The binder covers one face of a helix on the target, an anti-sigma factor antagonist, along with a neighbouring strand and nearby loops.

Target sequence: MPRDATGTGDTGRDPGPRLTAGVRWRGGTAVVTVTGELDRDTEVLLHTVLTGVLERRPERVVVDCARLTFCDSTGLNLLLATRLEATGAGSRLELAALRPPVDRVFDVTGVVKLFTVHAELPAELAEGESP

Starting nanobody (VHH): ELQLVESGGGLVQAGGSLTVSCAASGFTISKSTVGWSRQAPGKERELVAAITRFGTTRYADTVKGRFTISRDNAKNTLYLQMNSLKPEDTAMYYCAKMEFEEDYLIIYWGQGTQVTVSG

In silico complex, binder last:
Amino acid sequence: MPRDATGTGDTGRDPGPRLTAGVRWRGGTAVVTVTGELDRDTEVLLHTVLTGVLERRPERVVVDCARLTFCDSTGLNLLLATRLEATGAGSRLELAALRPPVDRVFDVTGVVKLFTVHAELPAELAEGESP
Amino acid sequence: ELQLVESGGGLVQAGGSLTVSCAASGFTISKSTVGWSRQAPGKERELVAAITRFGTTRYADTVKGRFTISRDNAKNTLYLQMNSLKPEDTAMYYCAKMEFEEDYLIIYWGQGTQVTVSG
């Protein structure tokens, strides 16, 4: 992405955190695009984003992982906790486009079996269109 | 224009408490997702506490149970109450406003307020 995740303003800019996220709505589905590394130092940002999305009571949330480059046990635990939070909110949390090496973390831990995981983001949810 | 002005930092002994504040203008805190980040020398900036527009709070594990984020909507001000402070909490503390655009997140920062924990 050519643009830094941090915005502009009078107060100053930071080059951006190691993880950022975007949110797009397609009907009752929220697509959360994650870019970068998910670990202890970045999980609060993603958890805050997902919390805000779930508060709008979507039918489902799909986390697009195509640009997720790292995920450790803190990241896995965040996603598992969010899955439970989604169920409690009447929603469901799905993953899409897990890439190496992140996909291996999910496979070897067995966590992949707890999620609906799409090999690629479903075409009806693809970026480039906005509501 | 959008401004975030932090204050209340200072020197405090380990085990002590301190509250930092962020006066916001140009937007309404109660309608935004806002939070506190910190950056120690030589370290990455990390978001340690956030509150969504609906009032749900999130904390980094390193501060959970010791820090409390809150807001005063009438004063359009965000707070971070920091208790049981440790030397590793020494950092510049920044108020943050998170704004979601298509396919990316924009974060606005203030100038920061220094918190130094001695002992």

Numbering is sequential along each chain, not by an antibody scheme. Every structure and outcome here is computed, with no measurement behind it. Each candidate is compared with the parent, the best design so far.

## Candidate 1

Within the binder, A50→T, T52→S and R58→Y sharply decrease predicted affinity. In the parent these CDR2 residues meet the target's helix: A50 rests on its T48, T52 hydrogen-bonds to its E55, and R58 bonds to its T51 while also forming a salt bridge with target E85. No reliable complex emerges to show which change matters. The parent stays.

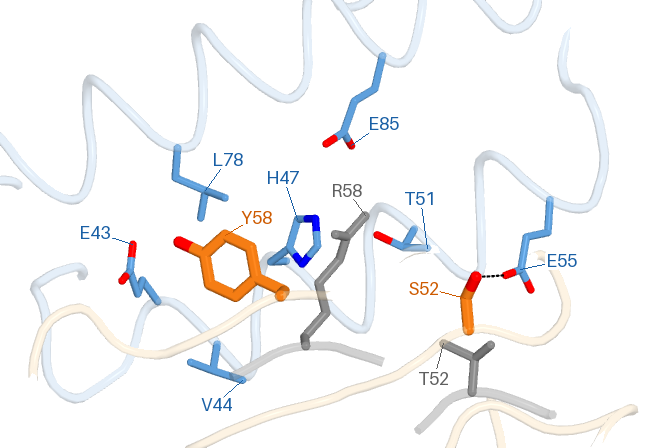
R58→Y and T52→S near target H47, T51, E55 and E85, with old side chains gray, new ones orange and target residues blue. In every panel, a dashed line is a polar contact in that particular model; a bond that most other predictions lack is treated as absent in the text.

## Candidate 2

Once E101→V, E102→D and D103→E are in the sequence, expected affinity is far lower. Of these CDR3 residues, only D103 engages clearly, pairing with target R24. A longer acid may disturb that pairing, but the candidate's placement is too uncertain to tell. None is kept.

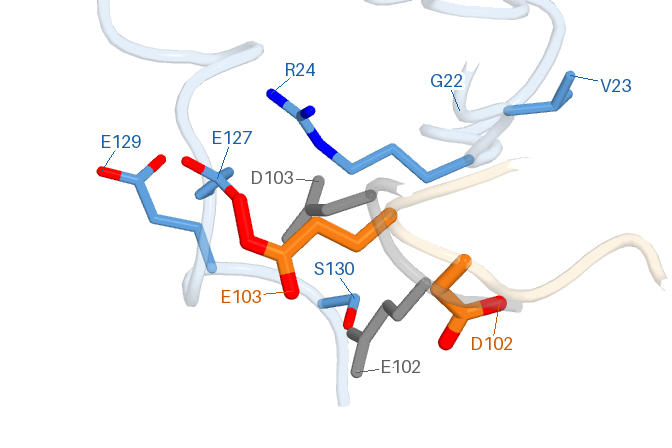
D103→E and E102→D near target G22, V23, R24 and E127.

## Candidate 3

Should R58→Y, E101→D and Y108→H be made, recognition is predicted to deteriorate greatly. Binder E101 only grazes the target and Y108 has no lasting contact, so suspicion falls on position 58, though no dependable pose confirms it. The parent stands.

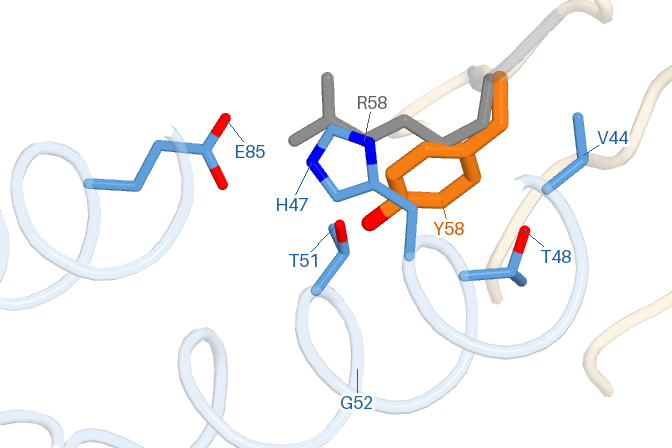
R58→Y laid onto the parent's pose, near target H47, T51 and E85.

## Candidate 4

The T52→N and T56→S changes greatly decrease modelled affinity. Both binder threonines lie against target T51 and hydrogen-bond to target E55. Their replacements are also polar, yet the binding mode becomes uncertain, suggesting that threonine's branched shape matters at one site or both. Both threonines stay.

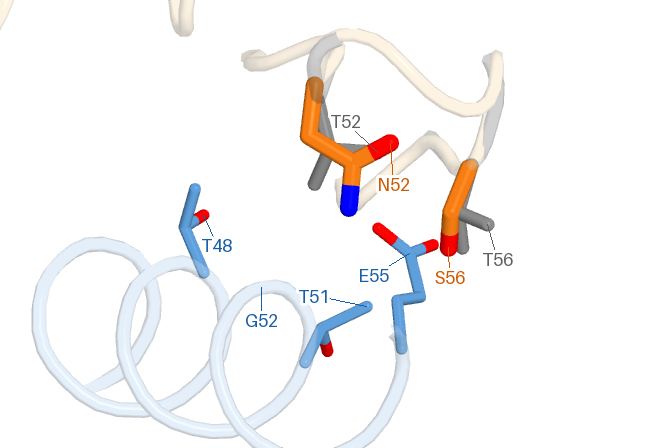
T52→N and T56→S laid onto the parent's pose, near target T51 and E55.

## Candidate 5

With A50→H, L105→Q and I107→G in place, predicted affinity is much lower. In the parent, A50 sits against target T48, L105 against target L45, and I107 brushes that same leucine. Crowding by histidine or loss of nonpolar surface could explain why no clear pose is found. All are dropped.

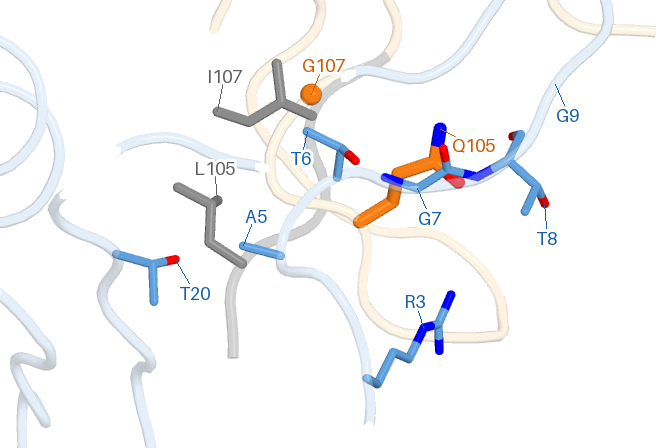
L105→Q and I107→G laid onto the parent's pose, near target A5 through G9 and T20.

## Candidate 6

Should T56→R, E102→D and L105→T be made, computed recognition deteriorates severely. The binder gives up a threonine bonded to target E55 and a leucine touching target L45. Arginine could in principle pair with that glutamate, but no credible complex supports this. The parent remains.

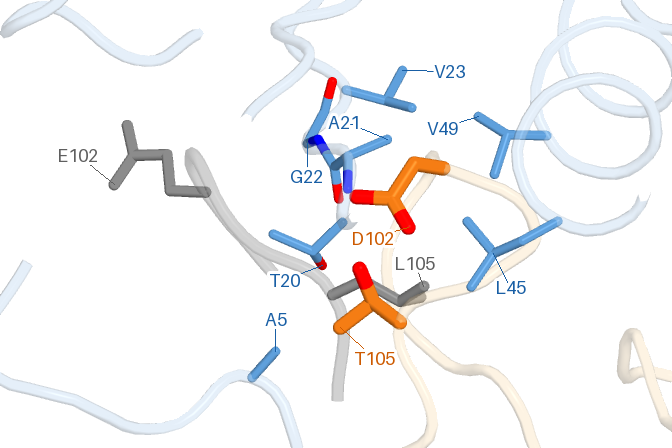
L105→T and E102→D laid onto the parent's pose, near target A21, L45 and V49.

## Candidate 7

Within the binder, F100→S and Y104→W strongly decrease expected affinity. F100 covers target V23 and V49 in the parent, whereas Y104 merely skims the strand. Small, polar serine probably cannot cover those valines, although the new interface is unresolved. Neither mutation advances.

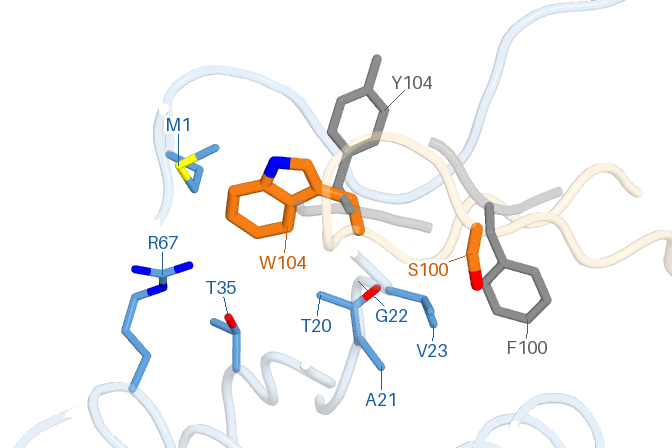
Y104→W and F100→S laid onto the parent's pose, near target T20 through V23.

## Candidate 8

Once R58→H, F100→L and Y104→Q are in, predicted affinity is lower. The binder shifts, and H58 meets target E43 and V44 instead of H47, T51 and E85. L100 keeps both valine contacts and adds target G52 and V53, while Q104 stays peripheral. Binder R53 gains a salt bridge to target E55, but framework E44 and L47 lose target R18 and L45, respectively. The losses apparently outweigh the gains, and the parent stays.

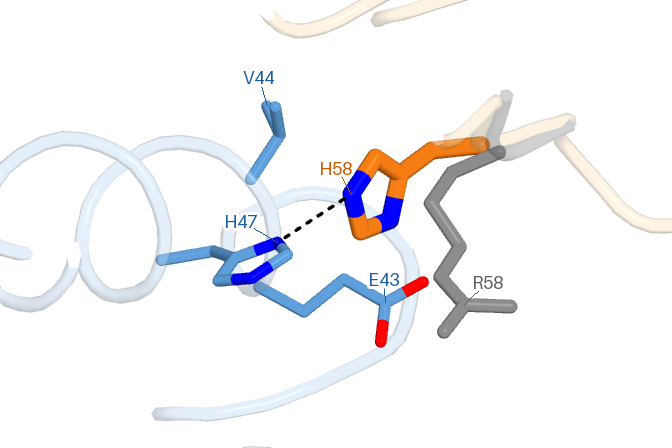
R58→H near target E43, V44 and H47, with the parent laid onto the new pose.

## Candidate 9

Should R58→Y and D103→N be made, recognition is expected to deteriorate sharply. Both remove charges that form salt bridges in the parent, to target E85 and R24. Without a trustworthy pose, lost charge cannot be separated from a poor fit of tyrosine. Neither is kept.

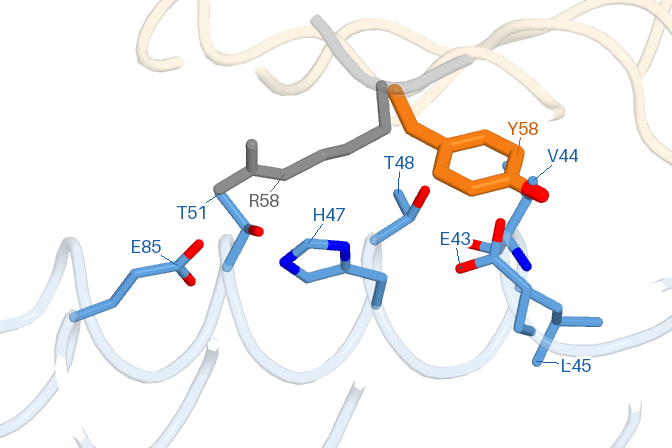
R58→Y laid onto the parent's pose, near target H47, T48, T51 and E85.

## Candidate 10

The Y104→H and I107→T changes greatly decrease the binder's predicted affinity. Y104 only brushes target A21 and G22, and I107 target L45. Such light contacts do not explain why the candidate finds no settled placement. The parent stands.

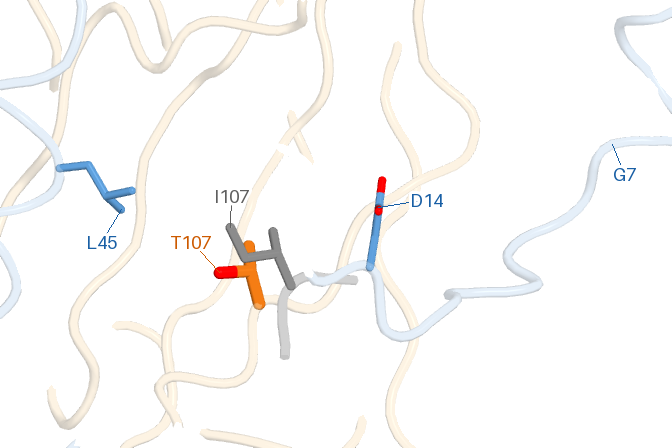
I107→T near target G7, D14 and L45.

## Candidate 11

Once M98→F and I107→L are in the sequence, modelled affinity is higher. F98 keeps methionine's contact with target T48 and adds V49, plausibly because a broad ring covers this nonpolar patch better. L107 only skims target G12, R13 and P17, and binder L105 trades its backbone hydrogen bond with target A21 for one to T20. Neither mutation is tested alone, and both enter the new parent.

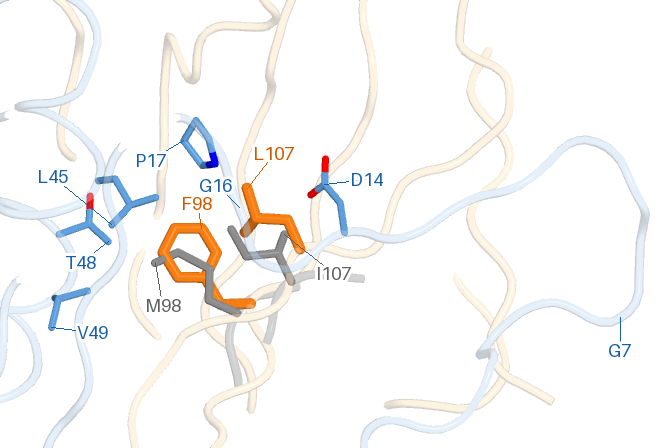
I107→L and M98→F near target P17, L45, T48 and V49.

## Candidate 12

Should T33→I, L105→V and I106→T be made, recognition is predicted to improve. V105 loses leucine's contact with target L45 but restores backbone pairing with target A21 while keeping the bond to T20. Valine's preference for extended backbones may help. Binder position 106 moves from target P2 to R13, and position 33 remains marginal. All three carry forward.

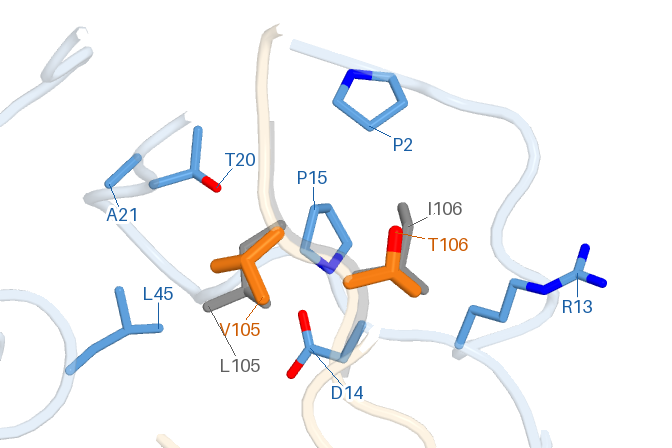
L105→V and I106→T near target P2, R13, T20, A21 and L45.

## Candidate 13

Within the binder, R58→G and Y104→W sharply decrease computed affinity. Glycine has no side chain to replace arginine's contacts with target H47, T51 and E85, and W104 hardly engages the strand. The binder shifts, gaining a salt bridge from its K64 to target E43 but losing that from its E44 to target R18. Weaker contact with the helix seems the likelier cause. Both are discarded.

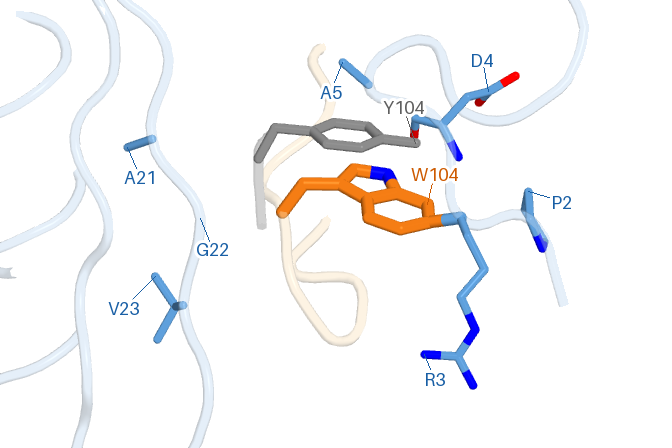
Y104→W near target A21, G22 and V23.

## Candidate 14

With R53→Y, R58→W and D103→N in the sequence, expected affinity is far lower. Binder R53 and D103 touch the target only lightly in this parent, so bulky tryptophan may be the problem, displacing the bond to target T51. No reliable pose is available to check this, and the parent stays.

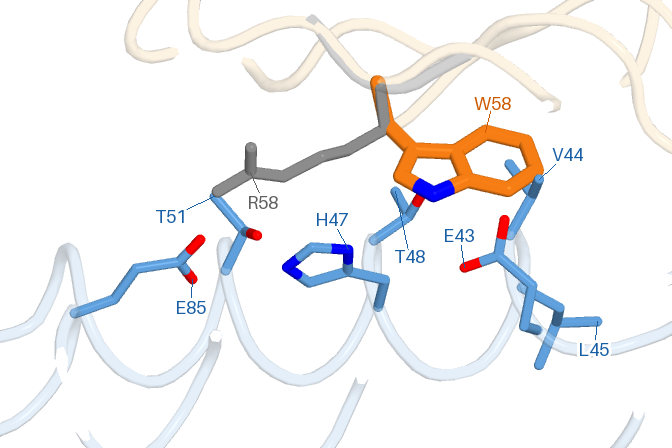
R58→W laid onto the parent's pose, near target H47, T51 and E85.

## Candidate 15

Should F54→L, R58→H and E102→S be made, modelled recognition improves. In a shifted pose, H58 loses the salt bridge to target E85 but keeps the hydrogen bond to target T51, nestling against H47, T48 and T51. L54 still touches target E55 and adds a backbone hydrogen bond to it. A closer fit along the helix may offset S102 losing target R24 and binder R53 approaching the like-charged target R56. Histidine sits differently in candidate 8, so its value seems to depend on context. All three are kept.

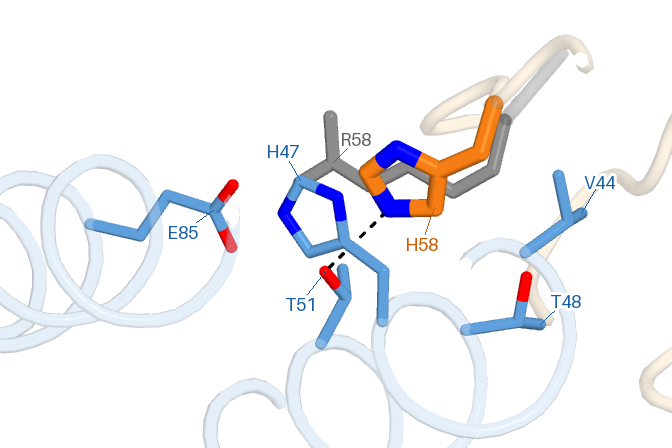
R58→H near target H47, T48, T51 and E85.

## Candidate 16

The I33→P and Y104→S changes leave predicted affinity about the same. P33 settles against target T48, while S104, like tyrosine, only grazes the strand. Added contacts, including a hydrogen bond from binder R53 to the backbone of target E55, bring no clear benefit. The parent is retained.

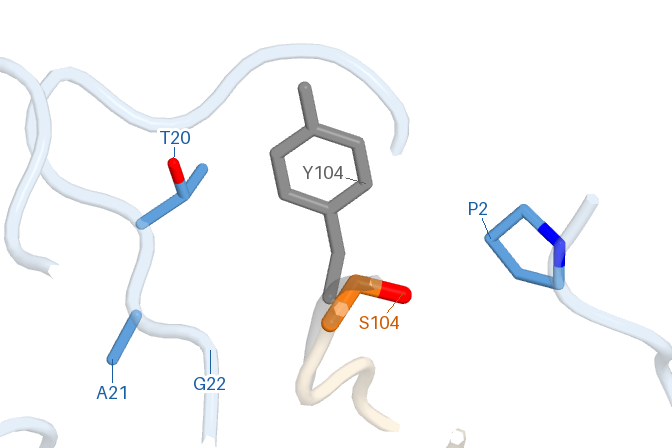
Y104→S near target T20, A21 and G22.

## What the predictions favor

The best design is candidate 15, predicted to bind far better than the start. It carries T33→I, F54→L, R58→H, M98→F, E102→S, L105→V, I106→T and I107→L.

Final sequence: ELQLVESGGGLVQAGGSLTVSCAASGFTISKSIVGWSRQAPGKERELVAAITRLGTTHYADTVKGRFTISRDNAKNTLYLQMNSLKPEDTAMYYCAKFEFESDYVTLYWGQGTQVTVSG

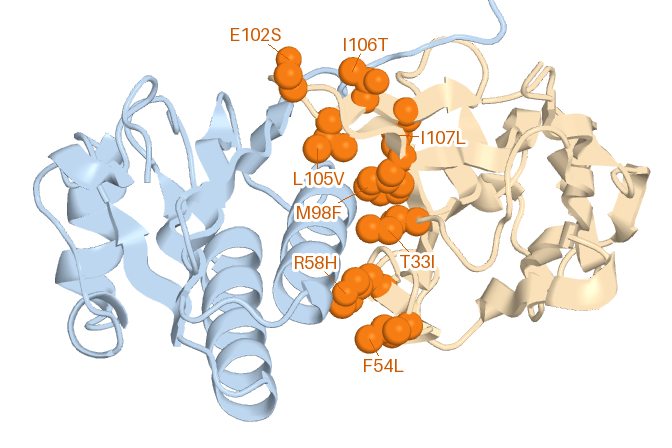
The final complex, with the target pale blue, the binder pale orange and side chains that differ from the start as orange spheres.

Along the target's helix, the predictions favor compact CDR2 residues: a small A50 against target T48, threonines at 52 and 56 bonded to target E55, and histidine or arginine at 58 positioned to hydrogen-bond with target T51. The salt bridge to target E85 appears dispensable.

Beside these, they favor nonpolar cover. Binder L47, F98, F100, V105 and L107 together contact target V23, V44, L45 and V49, and V105 also pairs its backbone with target A21.

Designs fare worse with tyrosine, tryptophan or glycine at binder position 58, larger residues at 50, replacements for T52 or T56, or polar residues at 100, 105 or 107. Every mutation is tested alongside others, so these individual preferences remain inferences.